A minibinder against a Vibrio DUF3024 domain-containing protein

The starting design is a 75-residue minibinder that lays its second and third helices against several strands and loops of its target, a DUF3024 domain-containing protein from Vibrio sp. 10N.286.49.B3. The structures are computed, and every verdict on binding is a prediction drawn from a modeled interface, not a measurement.

Target sequence: MMITNIRHNRLMKLADDLCINRNQNHPVELGKSLFEPYPEGVEFLKAHYLLDSVHSEYTKPIARLVHDIVDETWLLWFVDEKEEWVVYPYLNQPASLEVLLTEIKYDPQGLIWG

Starting design: SEEEESTRLFEELLAALESGDYQLQDVFMKIIRLVYLGAMDKEAAKELKREATARQPEGAVEIARQEFEAFKARN

A model of the two together, with the target as the first chain:
């Protein structure tokens, strides 16, 4: 319980830092990086705003980073070209949380954030 | 309650596996959540994930059913 809460709080802080960094380096008109709690992890989303609106027209989930207690590791899922959630295949998994966050942050394949 | 959530997850998991046309992430999330809730044995969950990934639904269903019966016996 306490370890789970500590892990959750650390993950939310890391996700927040990631989104802040991306939003500072990308115009909001091209989509804003957001995150939300997800079961056993975090979901990353891309939000598009209407003209003259402070509210997004729509928000699309684009990645899920999940703590897999069964194998005691982290999994990164993304949406493939068929719009299905699959394990992200452009790095070896399982991988450390830091490696997975780095992949999400920089999106070197351009397949997470688009 | 956690008992109600576990029961629902087991039922949904079995339905998905029995259909044979399941999304792997959906199955994995149910398994992971059941282990977090203490409703499914960790070693059984590892084997179940392997069977589901290999698309061997008969083996996956057997493991999930055995774990559900054990859960019901405890609760």
């Amino acid at each position: 319980m306490m370890i789970t809460n500590i892990r959750h709080n650390r993950l939310m802080k890391l996700a927040d830092d990631l989104c802040i960094n991306r939003n500072q380096n990308h115009p909001v008109e091209l989509g804003k990086s957001l995150f939300e709690p997800y079961p056993e992890g975090v979901e990353f989303l891309k939000a598009h705003y209407l003209l003259d609106s402070v509210h997004s027209e729509y928000t699309k989930p684009i990645a899920r980073l999940v703590h897999d207690i069964v194998d005691e590791t982290w999994l990164l899922w993304f949406v493939d070209e068929k719009e299905e959630w699959v394990v992200y295949p452009y790095l070896n998994q399982p991988a450390s949380l830091e490696v997975l966050l780095t992949e999400i942050k920089y999106d070197p394949q351009g397949l997470i954030w688009g | 309650s956690e008992e109600e959530e576990s029961t629902r997850l087991f039922e949904e998991l079995l339905a998905a596996l029995e259909s044979g046309d399941y999304q792997l992430q959906d199955v994995f999330m149910k398994i992971i959540r059941l282990v977090y809730l203490g409703a499914m044995d960790k070693e059984a969950a590892k084997e179940l994930k392997r069977e589901a990934t290999a698309r061997q639904p008969e083996g996956a269903v057997e493991i999930a059913r055995q774990e559900f019966e054990a859960f019901k016996a405890r609760n």

At one end of the site, Gln25, Phe28 and Met29 of the binder's helix 2 cover a largely aromatic surface that includes the target's Tyr38, Trp77 and Trp85. Farther along that helix, Ile32, Arg33, Val35 and Tyr36 meet the target's Glu40 and its stretch from His67 to Val70. From helix 3, Lys42, Ala45, Lys46 and Lys49 surround the target's Val70, with Lys42 and Lys49 also pairing with nearby acidic side chains. Each mutant carries one substitution in the binder and is compared with the best design so far.

1. Val35Leu lengthens a helix 2 side chain that rests against the target's Ile69 and Val70. The mutant ranks far lower than the starting design. It has no reliably modeled binding position, so its contacts cannot be read. Leucine is just as hydrophobic but longer and differently branched, and it may not fit so close to the target's loop.

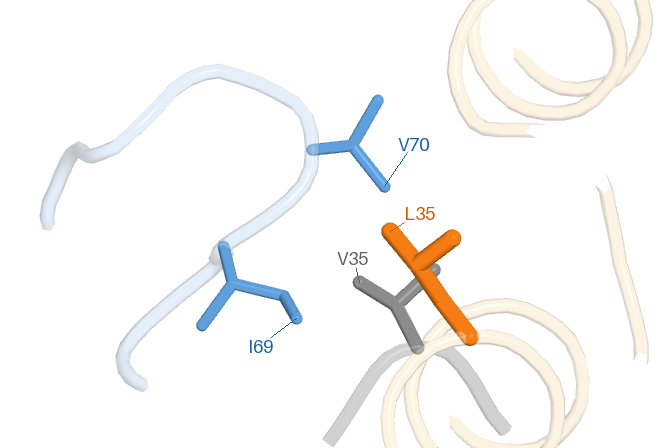
Val35Leu beside target Ile69 and Val70, with the old side chain in gray, the new one in orange and target residues in blue. These views use one predicted model apiece and draw its polar contacts as dashes; the text counts only contacts that most of the models share.

2. Tyr36Arg replaces a helix 2 ring that lies against the target's Glu40 and Ile69 and hydrogen-bonds to its His67. This substitution is predicted to stabilize the complex and is carried forward. Arg36 keeps the Ile69 contact and forms a salt bridge with Glu40, while the hydrogen bond disappears and the binder's Arg33 loses its own bridge to Glu40. Position 36 may simply be the better place from which to reach that acid.

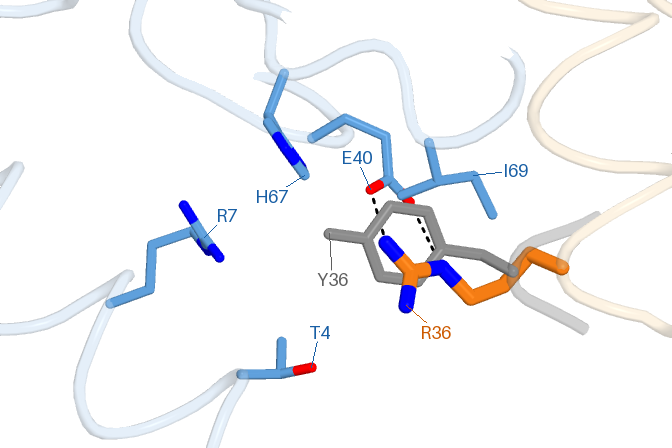
Tyr36Arg with target Glu40, His67 and Ile69.

3. Ile31Met alters a helix 2 residue that only grazes the target's Val70. The mutant underperforms in silico. Methionine makes the same marginal contact, and the binder's Val35 and Lys49 both slip off Val70. The effect is probably indirect: a flexible chain in place of a branched one may shift how the binder presents its other side chains.

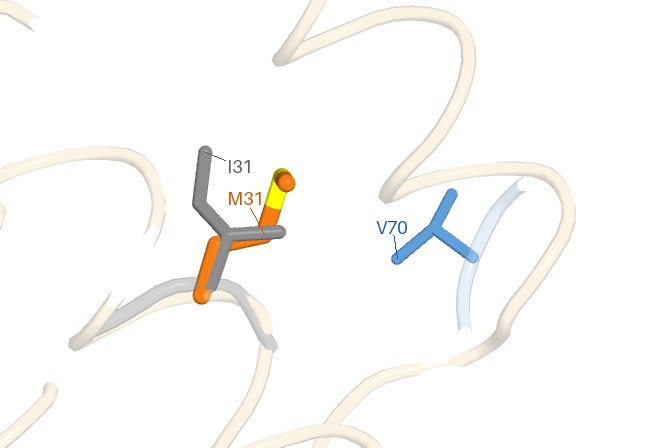
Ile31Met near target Val70.

4. Lys49Ile removes a helix 3 charge that forms salt bridges with the target's Asp68 and Asp71, on a side chain that also leans on its Val70. The change is predicted to destabilize the complex. Isoleucine hardly reaches Val70, and the binder's Ala45 loses that contact, although its Phe28 now touches Asp68. A short hydrocarbon cannot pair with the aspartates, which likely explains the drop.

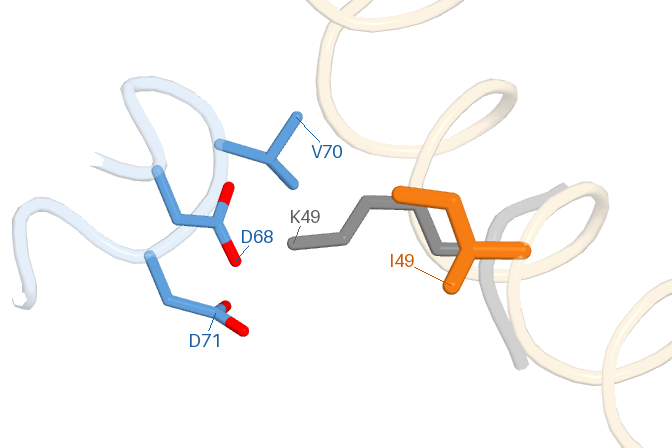
Lys49Ile with target Asp68, Val70 and Asp71.

5. Phe28Val shrinks a helix 2 residue that, in the best design so far, sits against the target's Leu75 and Trp77. The ranking is essentially unchanged, and phenylalanine stays. Valine still meets Trp77 but not Leu75, and the binder's Lys49 no longer rests on Val70 of the target. An aromatic ring appears not to be strictly necessary here.

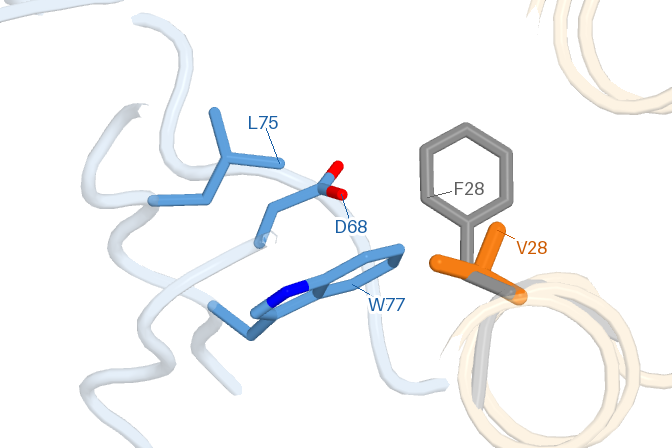
Phe28Val with target Asp68, Leu75 and Trp77.

6. Phe28Leu puts a larger aliphatic group in place of the same ring, which touches the target's Leu75 and Trp77. This mutant ranks lower. Like valine, leucine keeps Trp77 and loses Leu75, so the contacts do not explain why the two fare differently. Being closer to phenylalanine in size is evidently no guarantee of a closer result.

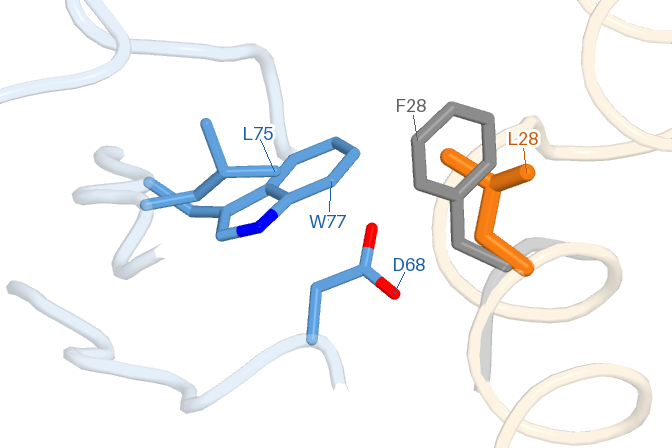
Phe28Leu with target Asp68, Leu75 and Trp77.

7. Phe28Arg brings a positive charge to the spot where the ring meets the target's Leu75 and Trp77. In silico, it underperforms the best design so far. Arginine retains both contacts and adds a salt bridge to the target's Asp68. Elsewhere, the binder's Arg36 settles against the target's Glu40, and its Lys49 leaves Val70. The cost of drawing a charge out of water onto a hydrophobic patch may outweigh the new bridge.

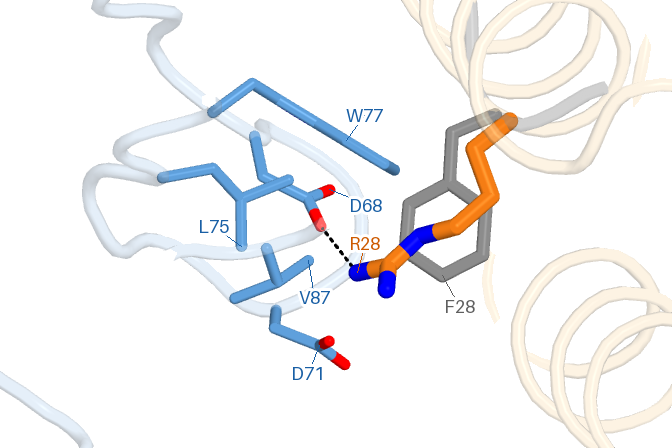
Phe28Arg with target Asp68, Asp71, Leu75 and Trp77.

8. Gln25Phe exchanges a polar helix 2 side chain for a nonpolar ring. The glutamine hydrogen-bonds to the target's Arg64 and lies against its Trp77 and Trp85. The mutant ranks far lower, and the prediction offers no dependable placement on the target. Phenylalanine cannot replace the hydrogen bond and may be too bulky for the space, though neither idea can be checked against contacts.

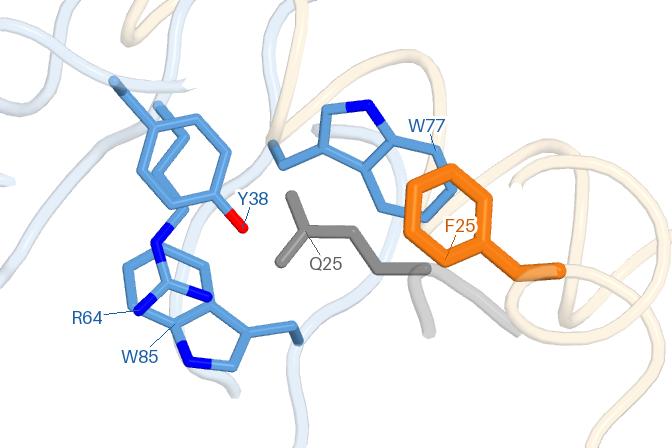
Gln25Phe, laid onto the earlier design's pose, with target Tyr38, Arg64, Trp77 and Trp85.

9. Arg36Gln neutralizes the residue that forms a salt bridge with the target's Glu40 and touches its Ile69. The substitution is predicted to destabilize the complex. Glutamine keeps Ile69 but offers Glu40 a hydrogen bond in place of the ion pair, and the binder's Ile32 loses touch with Glu40. Polarity alone seems to do less here than a positive charge.

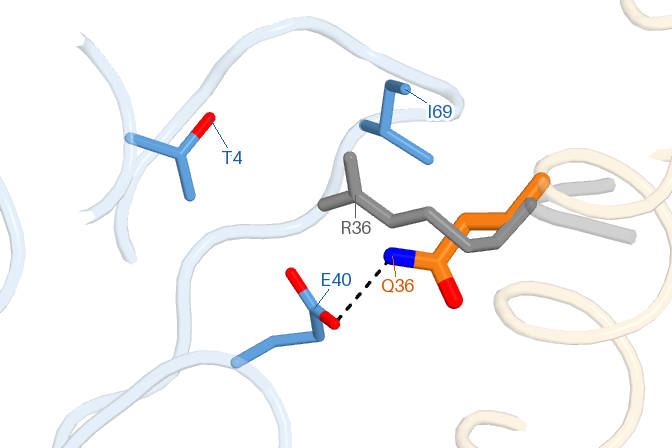
Arg36Gln with target Thr4, Glu40 and Ile69.

10. Arg36Lys swaps one base for another at the position that bridges to the target's Glu40 and lies against its Ile69. The two designs rank about level, and arginine is retained. Lysine rests on Glu40 and preserves the salt bridge, but gives up Ile69. Together with the tyrosine and glutamine results, this suggests that the charge matters more than the particular group carrying it.

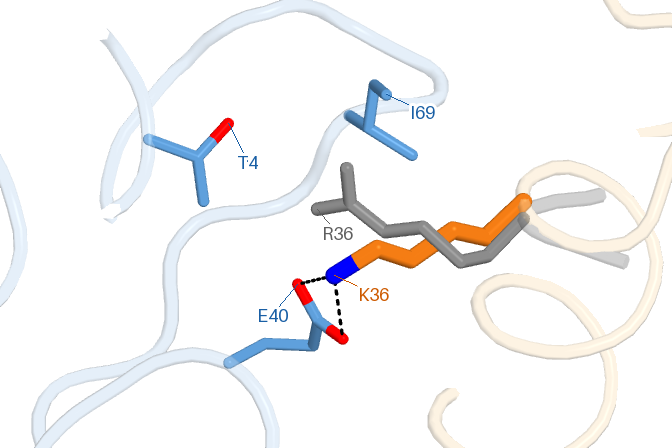
Arg36Lys with target Thr4, Glu40 and Ile69.

11. Phe28Glu places an acid where the ring covers the target's Leu75 and Trp77. The mutant underperforms in silico. Glutamate touches only Trp77, and the binder's Ile32 comes away from the target's Glu40. A carboxylate is probably ill suited to a hydrophobic patch with the target's Asp68 nearby. Charges of both signs have now fared worse than phenylalanine here.

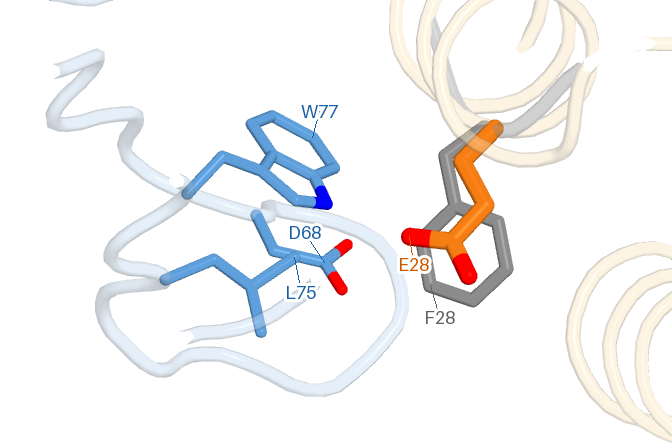
Phe28Glu with target Asp68, Leu75 and Trp77.

12. Ile32Phe enlarges a helix 2 residue that touches the target's Glu40 and Asp68. It outperforms the best design so far in silico and joins Arg36 in the design carried forward. The ring leaves Glu40 and spreads across the target's Val66, Asp68, Ile69 and Val70, while the binder's Val35 cedes its Val70 contact. Phenylalanine likely covers hydrophobic surface that isoleucine could not reach.

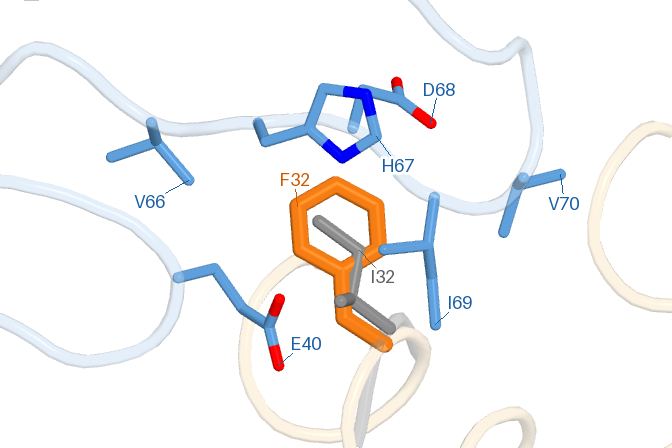
Ile32Phe with target Glu40 and the stretch from Val66 to Val70.

13. Gln25His introduces a small polar ring for the amide that hydrogen-bonds to the target's Arg64 and contacts its Trp77 and Trp85. The mutant ranks higher, so His25 is kept along with Phe32 and Arg36. Histidine lies against all of those target residues and also reaches Tyr38, although the hydrogen bond is gone. Its flat ring may nest among the aromatics while being compact and polar enough to sit beside arginine, as phenylalanine perhaps is not.

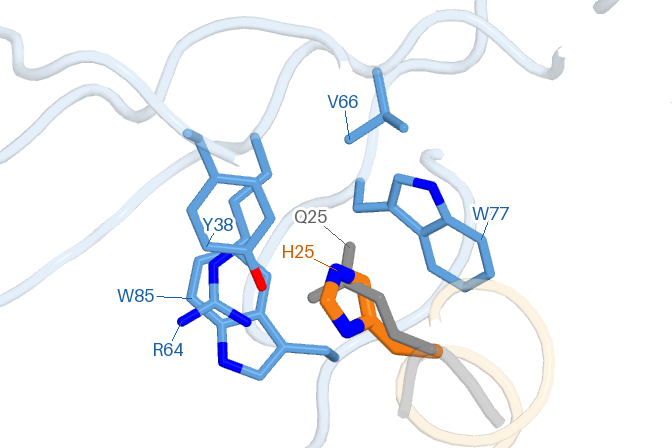
Gln25His with target Tyr38, Arg64, Trp77 and Trp85.

14. His25Trp expands the ring that nestles among the target's Tyr38, Arg64, Trp77 and Trp85. This is predicted to destabilize the complex severely. Tryptophan keeps those partners and adds the target's Val66, but the binder's Phe28 loses Leu75 and its Met29 loses Tyr38 and Pro39. The bulky ring seems to prop neighboring side chains off the target. A size limit would also fit the phenylalanine result at this position.

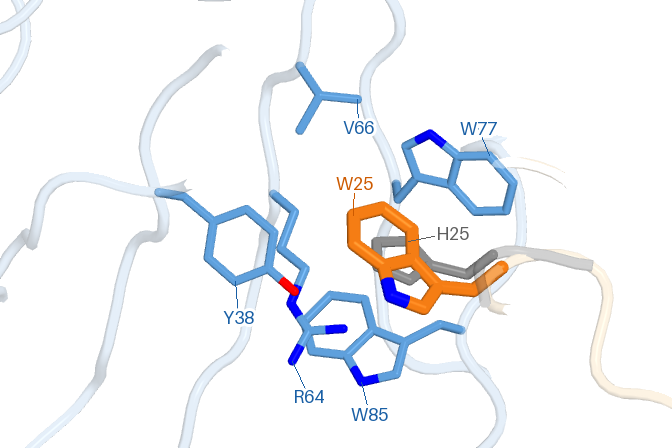
His25Trp with target Tyr38, Arg64, Val66, Trp77 and Trp85.

15. Ala45Gly deletes a helix 3 methyl group that touches the target's Val70. The ranking hardly moves, and alanine stays. Glycine only brushes Val70, so the methyl probably contributes little, perhaps because other binder side chains still surround that valine.

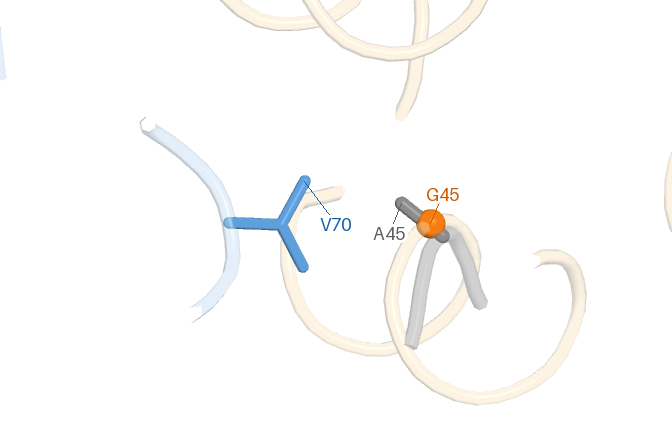
Ala45Gly beside target Val70.

16. Lys49Val shortens and neutralizes the side chain that pairs with the target's Asp68 and Asp71 and rests on its Val70. The mutant ranks lower. Valine makes no lasting contact with the target. As with isoleucine, the likely cause is the loss of both reach and charge, and these mutants cannot separate the two.

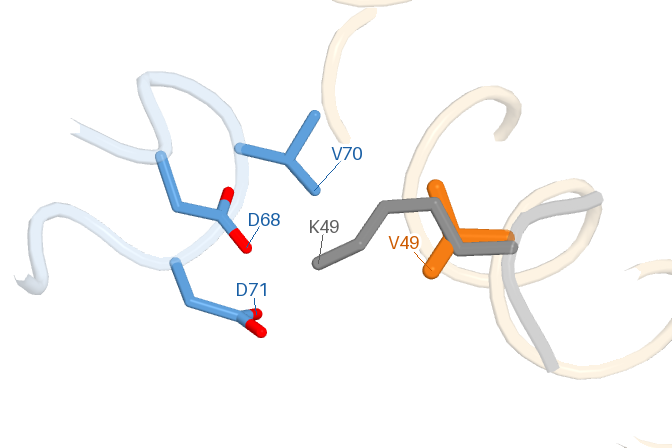
Lys49Val with target Asp68, Val70 and Asp71.

The best design overall combines Gln25His, Ile32Phe and Tyr36Arg, all on helix 2. It ranks far higher than the starting design, and its interface is predicted with confidence.

Final design: SEEEESTRLFEELLAALESGDYQLHDVFMKIFRLVRLGAMDKEAAKELKREATARQPEGAVEIARQEFEAFKARN

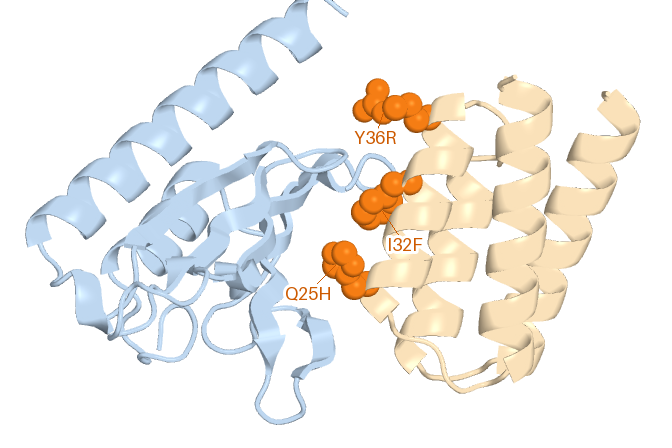
The whole final complex, with the target in pale blue, the binder in pale orange and the side chains that differ from the start as orange spheres.

The predictions favor a binder with closely fitted rings along helix 2. Binder position 25 does best with histidine, compact and polar, among the target's Tyr38, Arg64, Trp77 and Trp85. Position 32 prefers phenylalanine to isoleucine, lying over the target's Val66, Asp68 and Val70. At position 28, phenylalanine covers the target's Leu75 and Trp77, and valine does about as well. The binder's Leu24 and Met29 complete this face in the model, though neither is varied.

The predictions also favor long, positive side chains opposite the target's acids: arginine or lysine at binder position 36 for Glu40, and lysine at 49 for Asp68 and Asp71. The binder's Lys42, also untested, pairs with the target's Glu72. Near the target's Ile69 and Val70, the binder is best left with Val35 and Ile31, while position 45 accepts alanine or glycine.

The predictions argue most strongly against phenylalanine or tryptophan at binder position 25 and leucine at 35. They also disfavor leucine or a charge at 28, methionine at 31, and loss of the positive charge at 36 or 49. On this target, an added contact appears to help only when the side chain suits both the available space and the chemistry around it.